# A minibinder on the loops of a pentapeptide repeat protein

The starting design is a helical minibinder of 67 residues that lies across the loops of a pentapeptide repeat-containing protein from Dolichospermum flosaquae. None of these binders has been made or tested, and all structures and binding effects are predictions.

Target sequence: MDLTQVNISGLNLARFNLTGANLFVANLKQADLTGAKLIVAKLIVAKLTGADLTGAKLTEADLTGAKLIVANLTEAVLAGANLTEAVLTRANLTRANLRGAYRFKPDWTEVLLTEVLLTEADLEGAILKGATMPDGSIHN

Starting binder: MSKRVRRLLIAVYFEFEEYRREHGIPPPPDVPDVDPRDLSDEELLEDVKKFARYLGFDAEEVIENIQ

Predicted complex (target, then binder):
């Protein structure tokens, strides 16, 4: 589904199935995306400022450079999501599901004792200042 | 230009290449067929803008979203 550069800001998209949608450069500011399926969606440099993504499924979504400033990601599923260069300033990640059943290959590693989904998301260069982390803490 | 902005310009360049191929659009005639990672900051910015316009994207909006 090609939704590149669409302006759907403020729209009610709750529980919409946007799996695999191309939302490159899209404007989703303040959209209601609660419970939406965004599995493997392309959100490269999309504007998601103030969007409500509560419980949204973002498994393996590409959020490279996406602006998620003050977005609500409470209980969102971000397993395998690419957050490289994403702007998450003051985003709420409370209870975001970064704890997928994820095994490091294969052999043996002590990290299998830990749900490390946040560290397995591509957070390189992400801006997290003021974000509420999955454990409820505020990132510096 | 910041490293973040440069990396995003490169990512967007490659997304434009993928977009044009998926839609059967030929390469832009005024954007050289070179690896964008080898361009100067100024050349990269200009070529991303040209590529955006060629594909029907609003170049100024693309840059605003990057910044």
């Amino acid at each position: 589904m090609d939704l590149t550069q669409v302006n759907i800001s403020g729209l009610n998209l709750a529980r919409f199935n946007l799996t695999g949608a191309n939302l490159f450069v899209a404007n989703l500011k303040q959209a209601d995306l609660t419970g939406a399926k965004l599995i493997v969606a392309k959100l490269i440099v999309a504007k998601l400022t103030g969007a409500d993504l509560t419980g949204a499924k973002l498994t393996e979504a590409d959020l490279t450079g996406a602006k998620l400033i003050v977005a609500n990601l409470t209980e969102a599923v971000l397993a395998g999501a690419n957050l490289t260069e994403a702007v998450l300033t003051r985003a709420n990640l409370t209870r975001a599901n970064l704890r997928g059943a994820y095994r490091f290959k294969p052999d043996w590693t002590e990290v299998l004792l830990t749900e490390v989904l946040l560290t397995e998301a591509d957070l390189e260069g992400a801006i997290l200042k003021g974000a509420t982390m999955p454990d409820g803490s505020i990132h510096n | 230009m910041s490293k973040r902005v440069r990396r995003l310009l490169i990512a967007v360049y490659f997304e434009f290449e993928e977009y044009r191929r998926e839609h059967g659009i030929p390469p832009p005639p005024d954007v050289p067929d070179v690896d964008p990672r080898d361009l100067s900051d100024e050349e990269l910015l200009e070529d991303v803008k040209k590529f955006a316009r060629y594909l029907g994207f609003d170049a100024e909006e693309v840059i605003e979203n990057i910044q």

Helix 1 of the binder runs from R4 and R7, which pair with target E85, past L8, to V12, E15 and F16, which gather around target F24. Farther along, binder E15 and E18 form salt bridges with target K42. A loop bearing F57 covers target T4, Q5 and F24, and helix 3 meets target V25, V45, K47 and K67.

Every mutation is in the binder, and each mutant is compared with the parent sequence, the best design up to that point.

## Helix 1 beside target F24 and K42

For the E15->F/F16->W/E22->Q mutant, predicted binding is far worse. Both new rings lie against target F24, and F15 also touches target I44, but the salt bridges from positions 15 and 18 to target K42 disappear. Binder V12 and Y19 lose packing, while E61 and I66 gain contacts. Extra bulk around F24 may shift the helix, though this mutant alone cannot assign the blame.

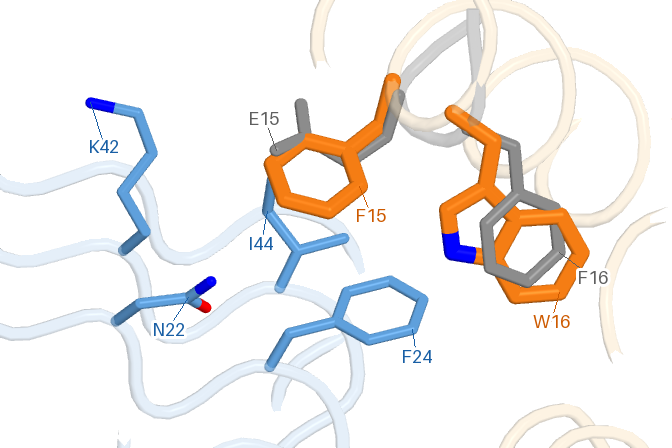
E15->F and F16->W near target N22, F24, K42 and I44, with the old binder laid onto the new pose, old side chains gray, new ones orange and target residues blue. Each close-up shows one of several predicted models, with close polar atoms joined by dashes; a bond that most other predictions lack is treated as absent in the text.

Upon F16->R/E18->Q/E61->A, the complex is predicted to form much less readily. R16 still rests on target F24, but puts a charge where an aromatic ring lay. Neutral Q18 cannot form a salt bridge with target K42, and binder E15 loses its own. A61, like the glutamate before it, only grazes target V25. The mutations' separate effects are unresolved.

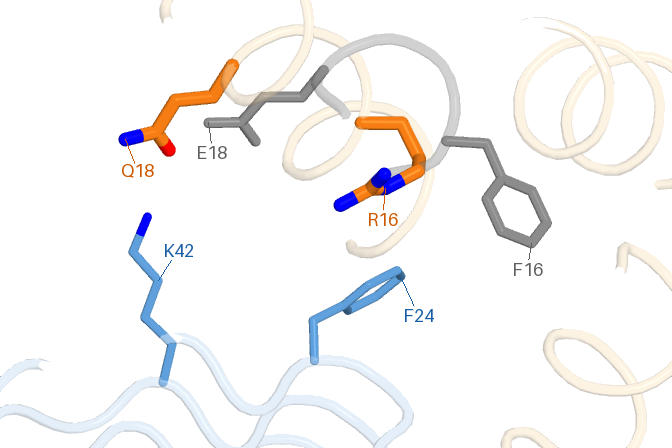
F16->R and E18->Q beside target F24 and K42.

## Helix 3, the preceding loop and the target's lysines

With I66->V, the binder is expected to engage the target about as before. Both side chains merely brush target V45, so removing a methyl group from this part of helix 3 seems to cost little.

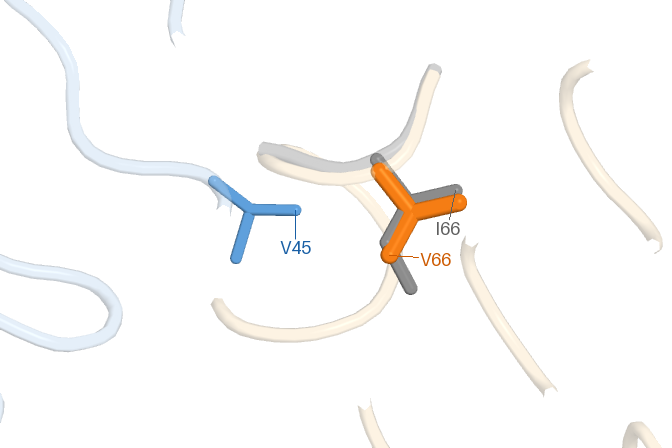
I66->V beside target V45.

Carrying F57->L, the binder is predicted to bind worse than the parent sequence. Leucine keeps the loop's contacts with target Q5 and F24 but no longer reaches target T4. Binder Y19 and H23 also let go of target T4 and D2, and E18 loses its salt bridge. New contacts from binder E61 and I66 do not compensate, suggesting that the broad phenylalanine ring helps seat this end of the interface.

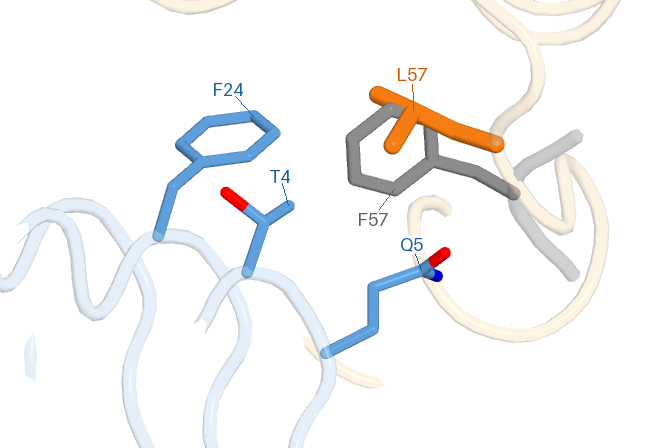
F57->L among target T4, Q5 and F24.

The E15->K/E22->V/V62->I mutant has a far weaker predicted interface. No reliable bound arrangement emerges, so only the old contacts offer clues. K15 puts a positive charge where glutamate paired with target K42, making repulsion plausible. However, V22 also removes an acid near that lysine, and I62 enlarges a side chain already packed against target V25.

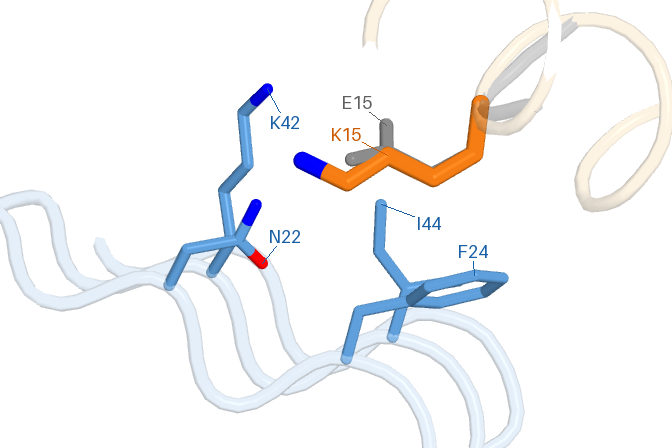
E15->K laid onto the earlier design's pose, with target N22, F24, K42 and I44.

After E64->F, the modelled complex forms less readily. The glutamate in helix 3 formed a salt bridge with target K47, and its backbone hydrogen-bonded to target K67. Phenylalanine only skims these lysines. Binder E61 takes over the pairing with K47, but an acid at position 64 appears to suit this charged patch better than a ring.

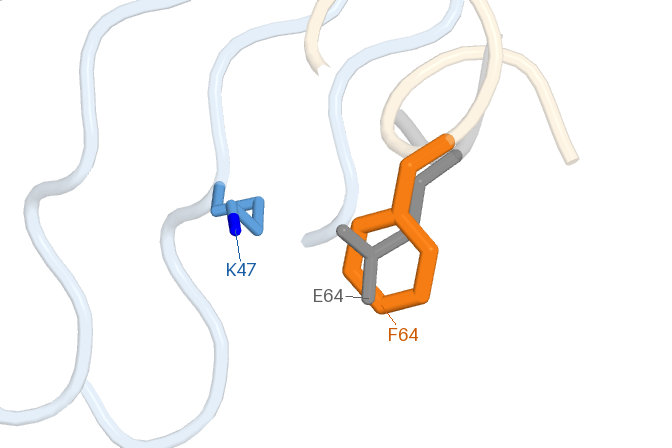
E64->F beside target K47.

## Helix 1 from target E85 to F24

With L8->F, predicted binding falls sharply. The leucine fits against target T64, G65 and E85, whereas the mutant finds no convincing placement. Glycine has no side chain, so position 8 approaches the target's backbone closely, and a rigid ring may be too large for that space.

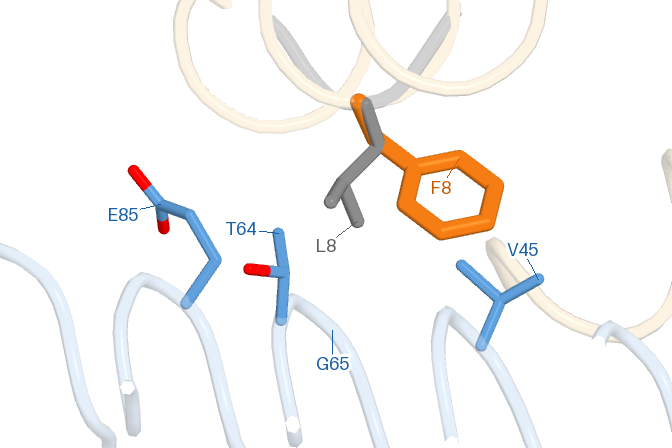
L8->F laid onto the earlier design's pose, with target V45, T64, G65 and E85.

Carrying R7->E/L8->N/H23->Y, the binder is predicted to bind far worse than the parent sequence. Its position on the target becomes uncertain. E7 places an acid where arginine paired with target E85, N8 makes a nonpolar packing residue polar, and Y23 replaces the histidine that hydrogen-bonded to target D2. Any of these could contribute.

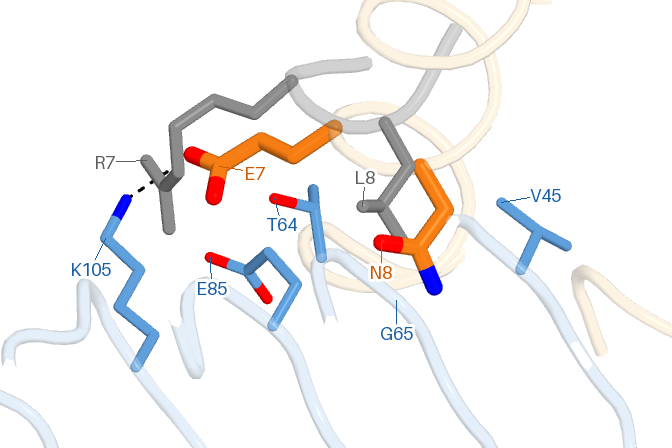
R7->E and L8->N with target V45, T64, G65, E85 and K105.

For the V12->I mutant, the computed interface is weaker. Isoleucine touches target F24 and V45 just as valine does. In helix 3, however, binder E64 loses its salt bridge to target K47 and N65 slips off target V25, while I66 settles on target V45. One added methyl group may be enough to alter how the two helices sit.

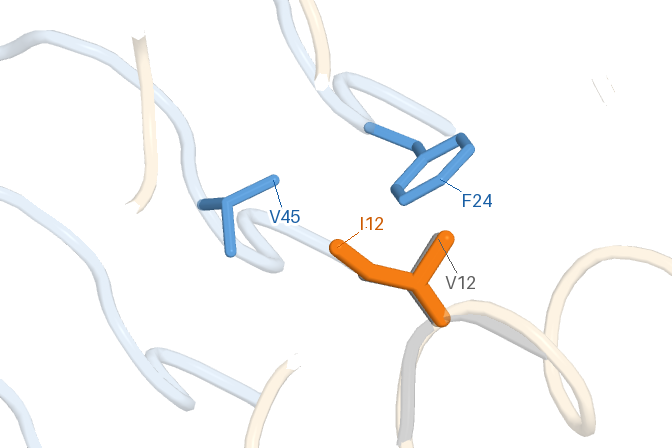
V12->I beside target F24 and V45, with the old binder laid onto the new pose.

Upon R4->I/F16->V/D58->Y, the complex is expected to form far less readily. The model offers no dependable pose. Isoleucine cannot reproduce the arginine's salt bridge and hydrogen bond to target E85, and valine offers target F24 less surface than phenylalanine. Position 58 bonded to target Q5 through its backbone, so the effect of tyrosine there is harder to judge.

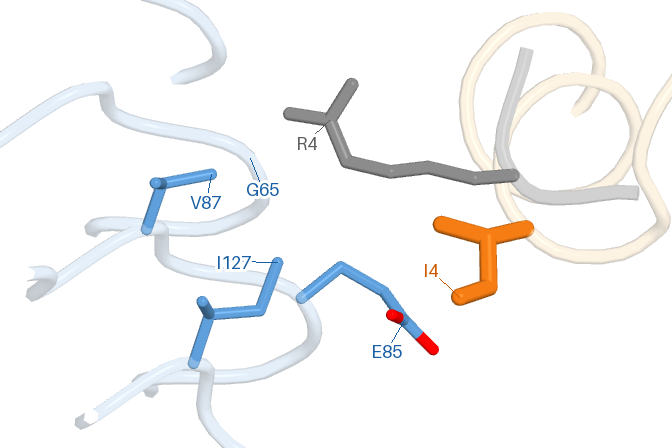
R4->I with target G65, E85, V87 and I127.

With F16->W alone, the binder is predicted to engage the target much less readily. The original ring packs against target F24, but the tryptophan mutant has no well-defined bound position. The larger indole probably fits poorly here. This mutation could by itself account for the decline of the earlier triple mutant containing it, leaving the merits of F15 unsettled.

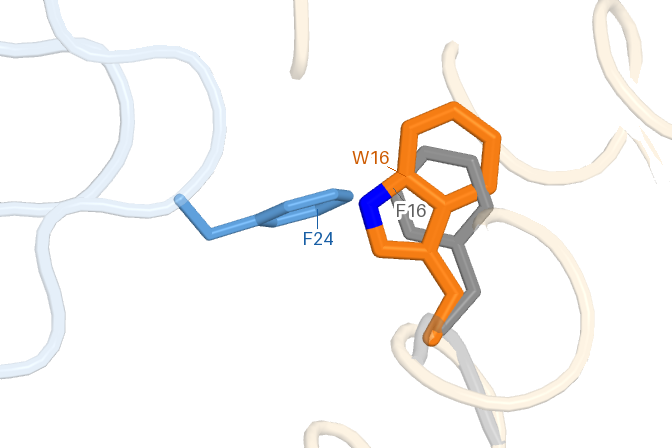
F16->W laid onto the earlier design's pose, beside target F24.

Carrying V12->M, the binder falls far below the parent sequence in predicted binding. Methionine still touches target F24 and V45, so the contacts do not explain the loss. Taken with isoleucine, it suggests that position 12 prefers a compact side chain to a longer one.

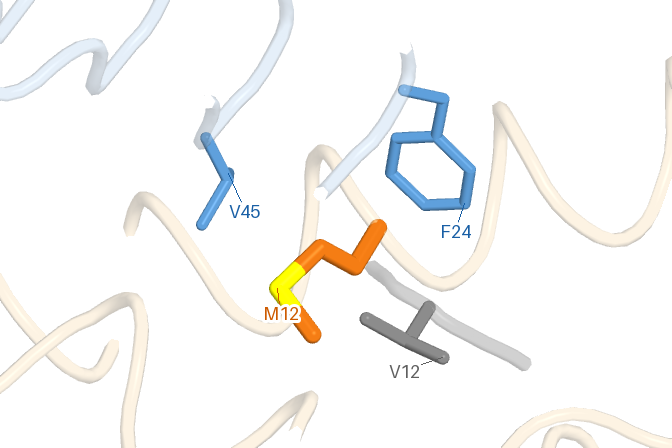
V12->M beside target F24 and V45.

For the R4->K/F16->L/E22->I mutant, predicted binding is essentially unchanged. K4 rests against target E85 without the arginine's salt bridge or hydrogen bond, L16 maintains packing on target F24, and I22 gives up a glancing contact with target K42. Binder E15 gains a hydrogen bond to target N22. At least in this combination, position 16 accepts a medium-sized aliphatic residue and position 4 another long cation.

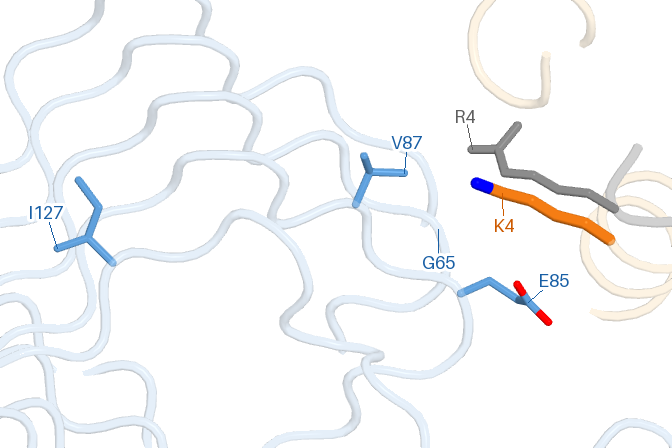
R4->K with target G65, E85, V87 and I127.

After R4->W, the modelled complex forms less readily. Tryptophan loses the arginine's polar bonds to target E85 and hardly touches that residue. Since the lysine mutant also lacks those bonds, the difference may lie in keeping a flexible, positive side chain against the acid.

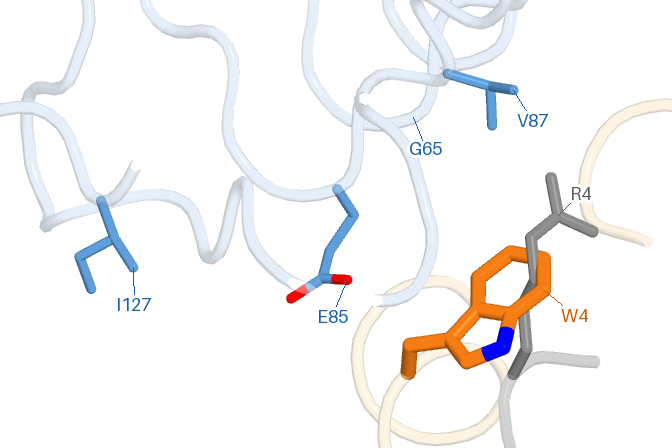
R4->W with target G65, E85, V87 and I127.

## The flanks of the interface and the middle of helix 1

With F14->Y/D38->K/E61->L, the binder is predicted to engage the target more readily. In helix 3, L61 packs against target V25, which glutamate only grazed, and the backbone of binder Q67 gains a hydrogen bond to target K67. Position 14 in helix 1 and position 38 in a loop have no lasting target contact before or after. Leucine against valine is an appealing nonpolar match, but its contribution is not isolated. This mutant becomes the parent sequence.

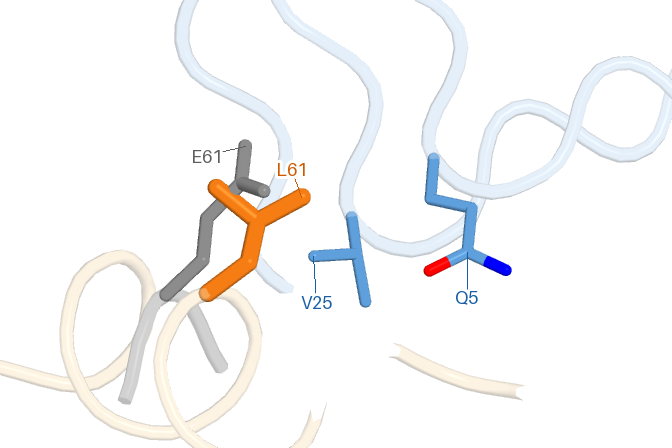
E61->L beside target Q5 and V25.

Carrying V12->L/E15->L/D58->E, the binder is expected to bind far worse than the new parent sequence. L12 keeps target F24 but loses V45, while L15 keeps target I44 but loses F24 and the salt bridge to K42. E58 preserves the backbone bond to target Q5. Smaller gains and losses occur elsewhere. The result fits the earlier cost of enlarging position 12, although L15 may share responsibility.

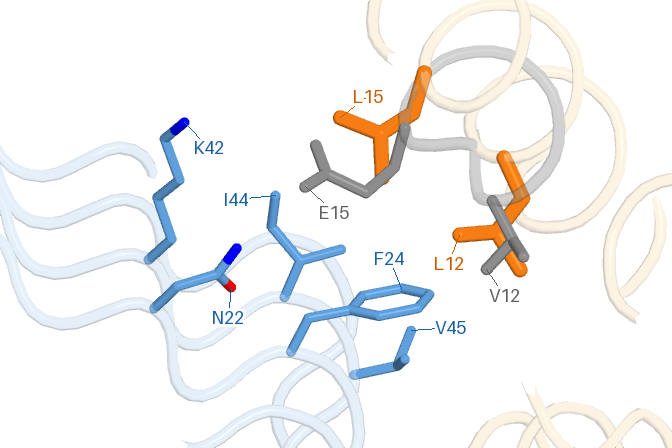
E15->L and V12->L with target N22, F24, K42, I44 and V45.

For the E15->Y mutant, the predicted interface is stronger. Tyrosine gives up the salt bridge to target K42, but packs against target F24 and I44 and hydrogen-bonds to target N22. A ring with a polar tip seems well matched to this mixed surface. Binder Y14 now meets target W108, and L61 and V62 add packing on target Q5 and F24, respectively. In exchange, binder V12, Y19 and G56 lose contacts with target V45, D2 and Q5. Y15 is carried forward into the parent sequence.

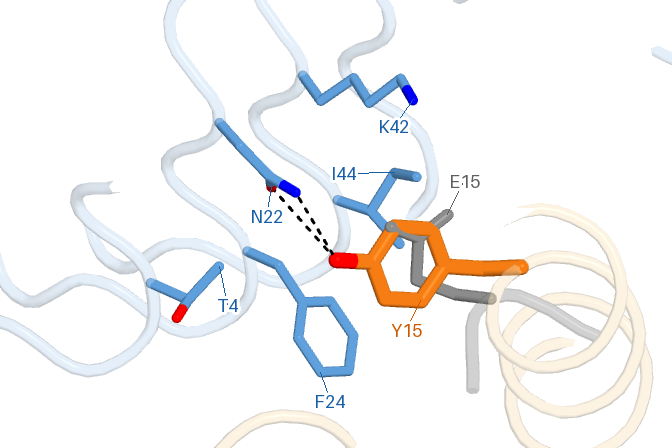
E15->Y with target T4, N22, F24, K42 and I44.

Upon L8->Y/Y14->T/R37->E, the complex is predicted to form much less readily. No trustworthy pose remains. Y8 puts a ring in the space beside target T64 and G65, echoing the phenylalanine mutant. T14 removes the ring that lay on target W108, and E37 reverses the charge of a loop residue that hydrogen-bonded to the backbone of target D107 and touched T109. All are plausible costs.

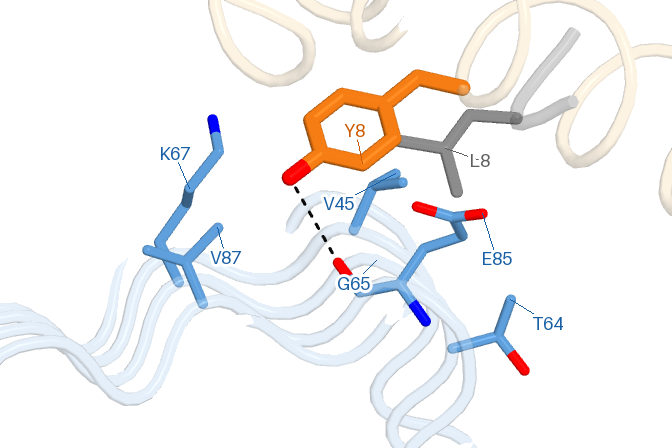
L8->Y with target V45, T64, G65, K67, E85 and V87.

With E18->G, predicted binding stays about the same. In this parent sequence, the glutamate makes only marginal contact with target K42, so there appears to be little to lose. Glycine has no steady target contact, and binder L8 loses its packing on target V45. The mutation is not retained.

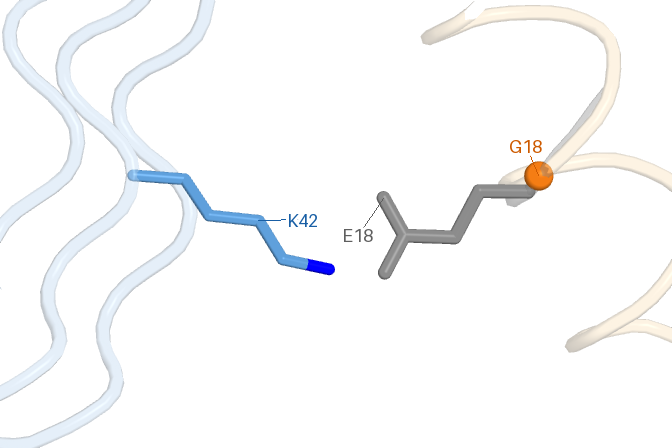
E18->G beside target K42.

## The assembled interface

The best design carries F14->Y/E15->Y/D38->K/E61->L. It is predicted to bind far better than the starting design, and its interface is modelled with confidence.

Final binder: MSKRVRRLLIAVYYYFEEYRREHGIPPPPDVPDVDPRKLSDEELLEDVKKFARYLGFDAELVIENIQ

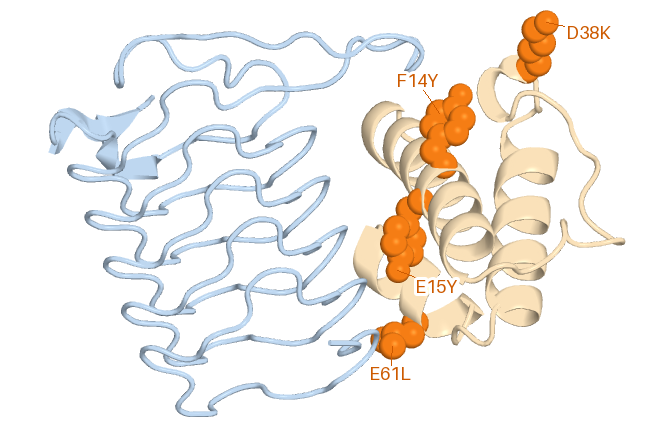
The whole final complex, with the target pale blue, the binder pale orange and side chains that differ from the start shown as orange spheres.

## What the target wants from a binder

The predictions favor close, size-matched packing around target F24. On the binder, that means compact valine at position 12, phenylalanine at 16 (or possibly leucine), and phenylalanine at 57. Tyrosine at 15 is the one improvement traced to a single mutation, combining nonpolar packing with a hydrogen bond to target N22.

Toward target E85, the models favor leucine at binder position 8 and a long, positive side chain at 4, with R7 supplying a salt bridge. On the other flank, they favor an acid at 64 facing target K47, beside binder N65, which hydrogen-bonds to the target's backbone. Binder L61 and Y14, against target Q5 and W108 in the final model, are reasonable to keep, though they arrive together with K38 and lack individual tests. Positions 18 and 66 tolerate the smaller residues tried singly there.

The predictions argue against rings at binder positions 8 and 64, tryptophan at 4 or 16, longer side chains at 12, and leucine at 57. Like charges facing target K42 or E85 are also suspect, although that evidence comes only from combined mutations.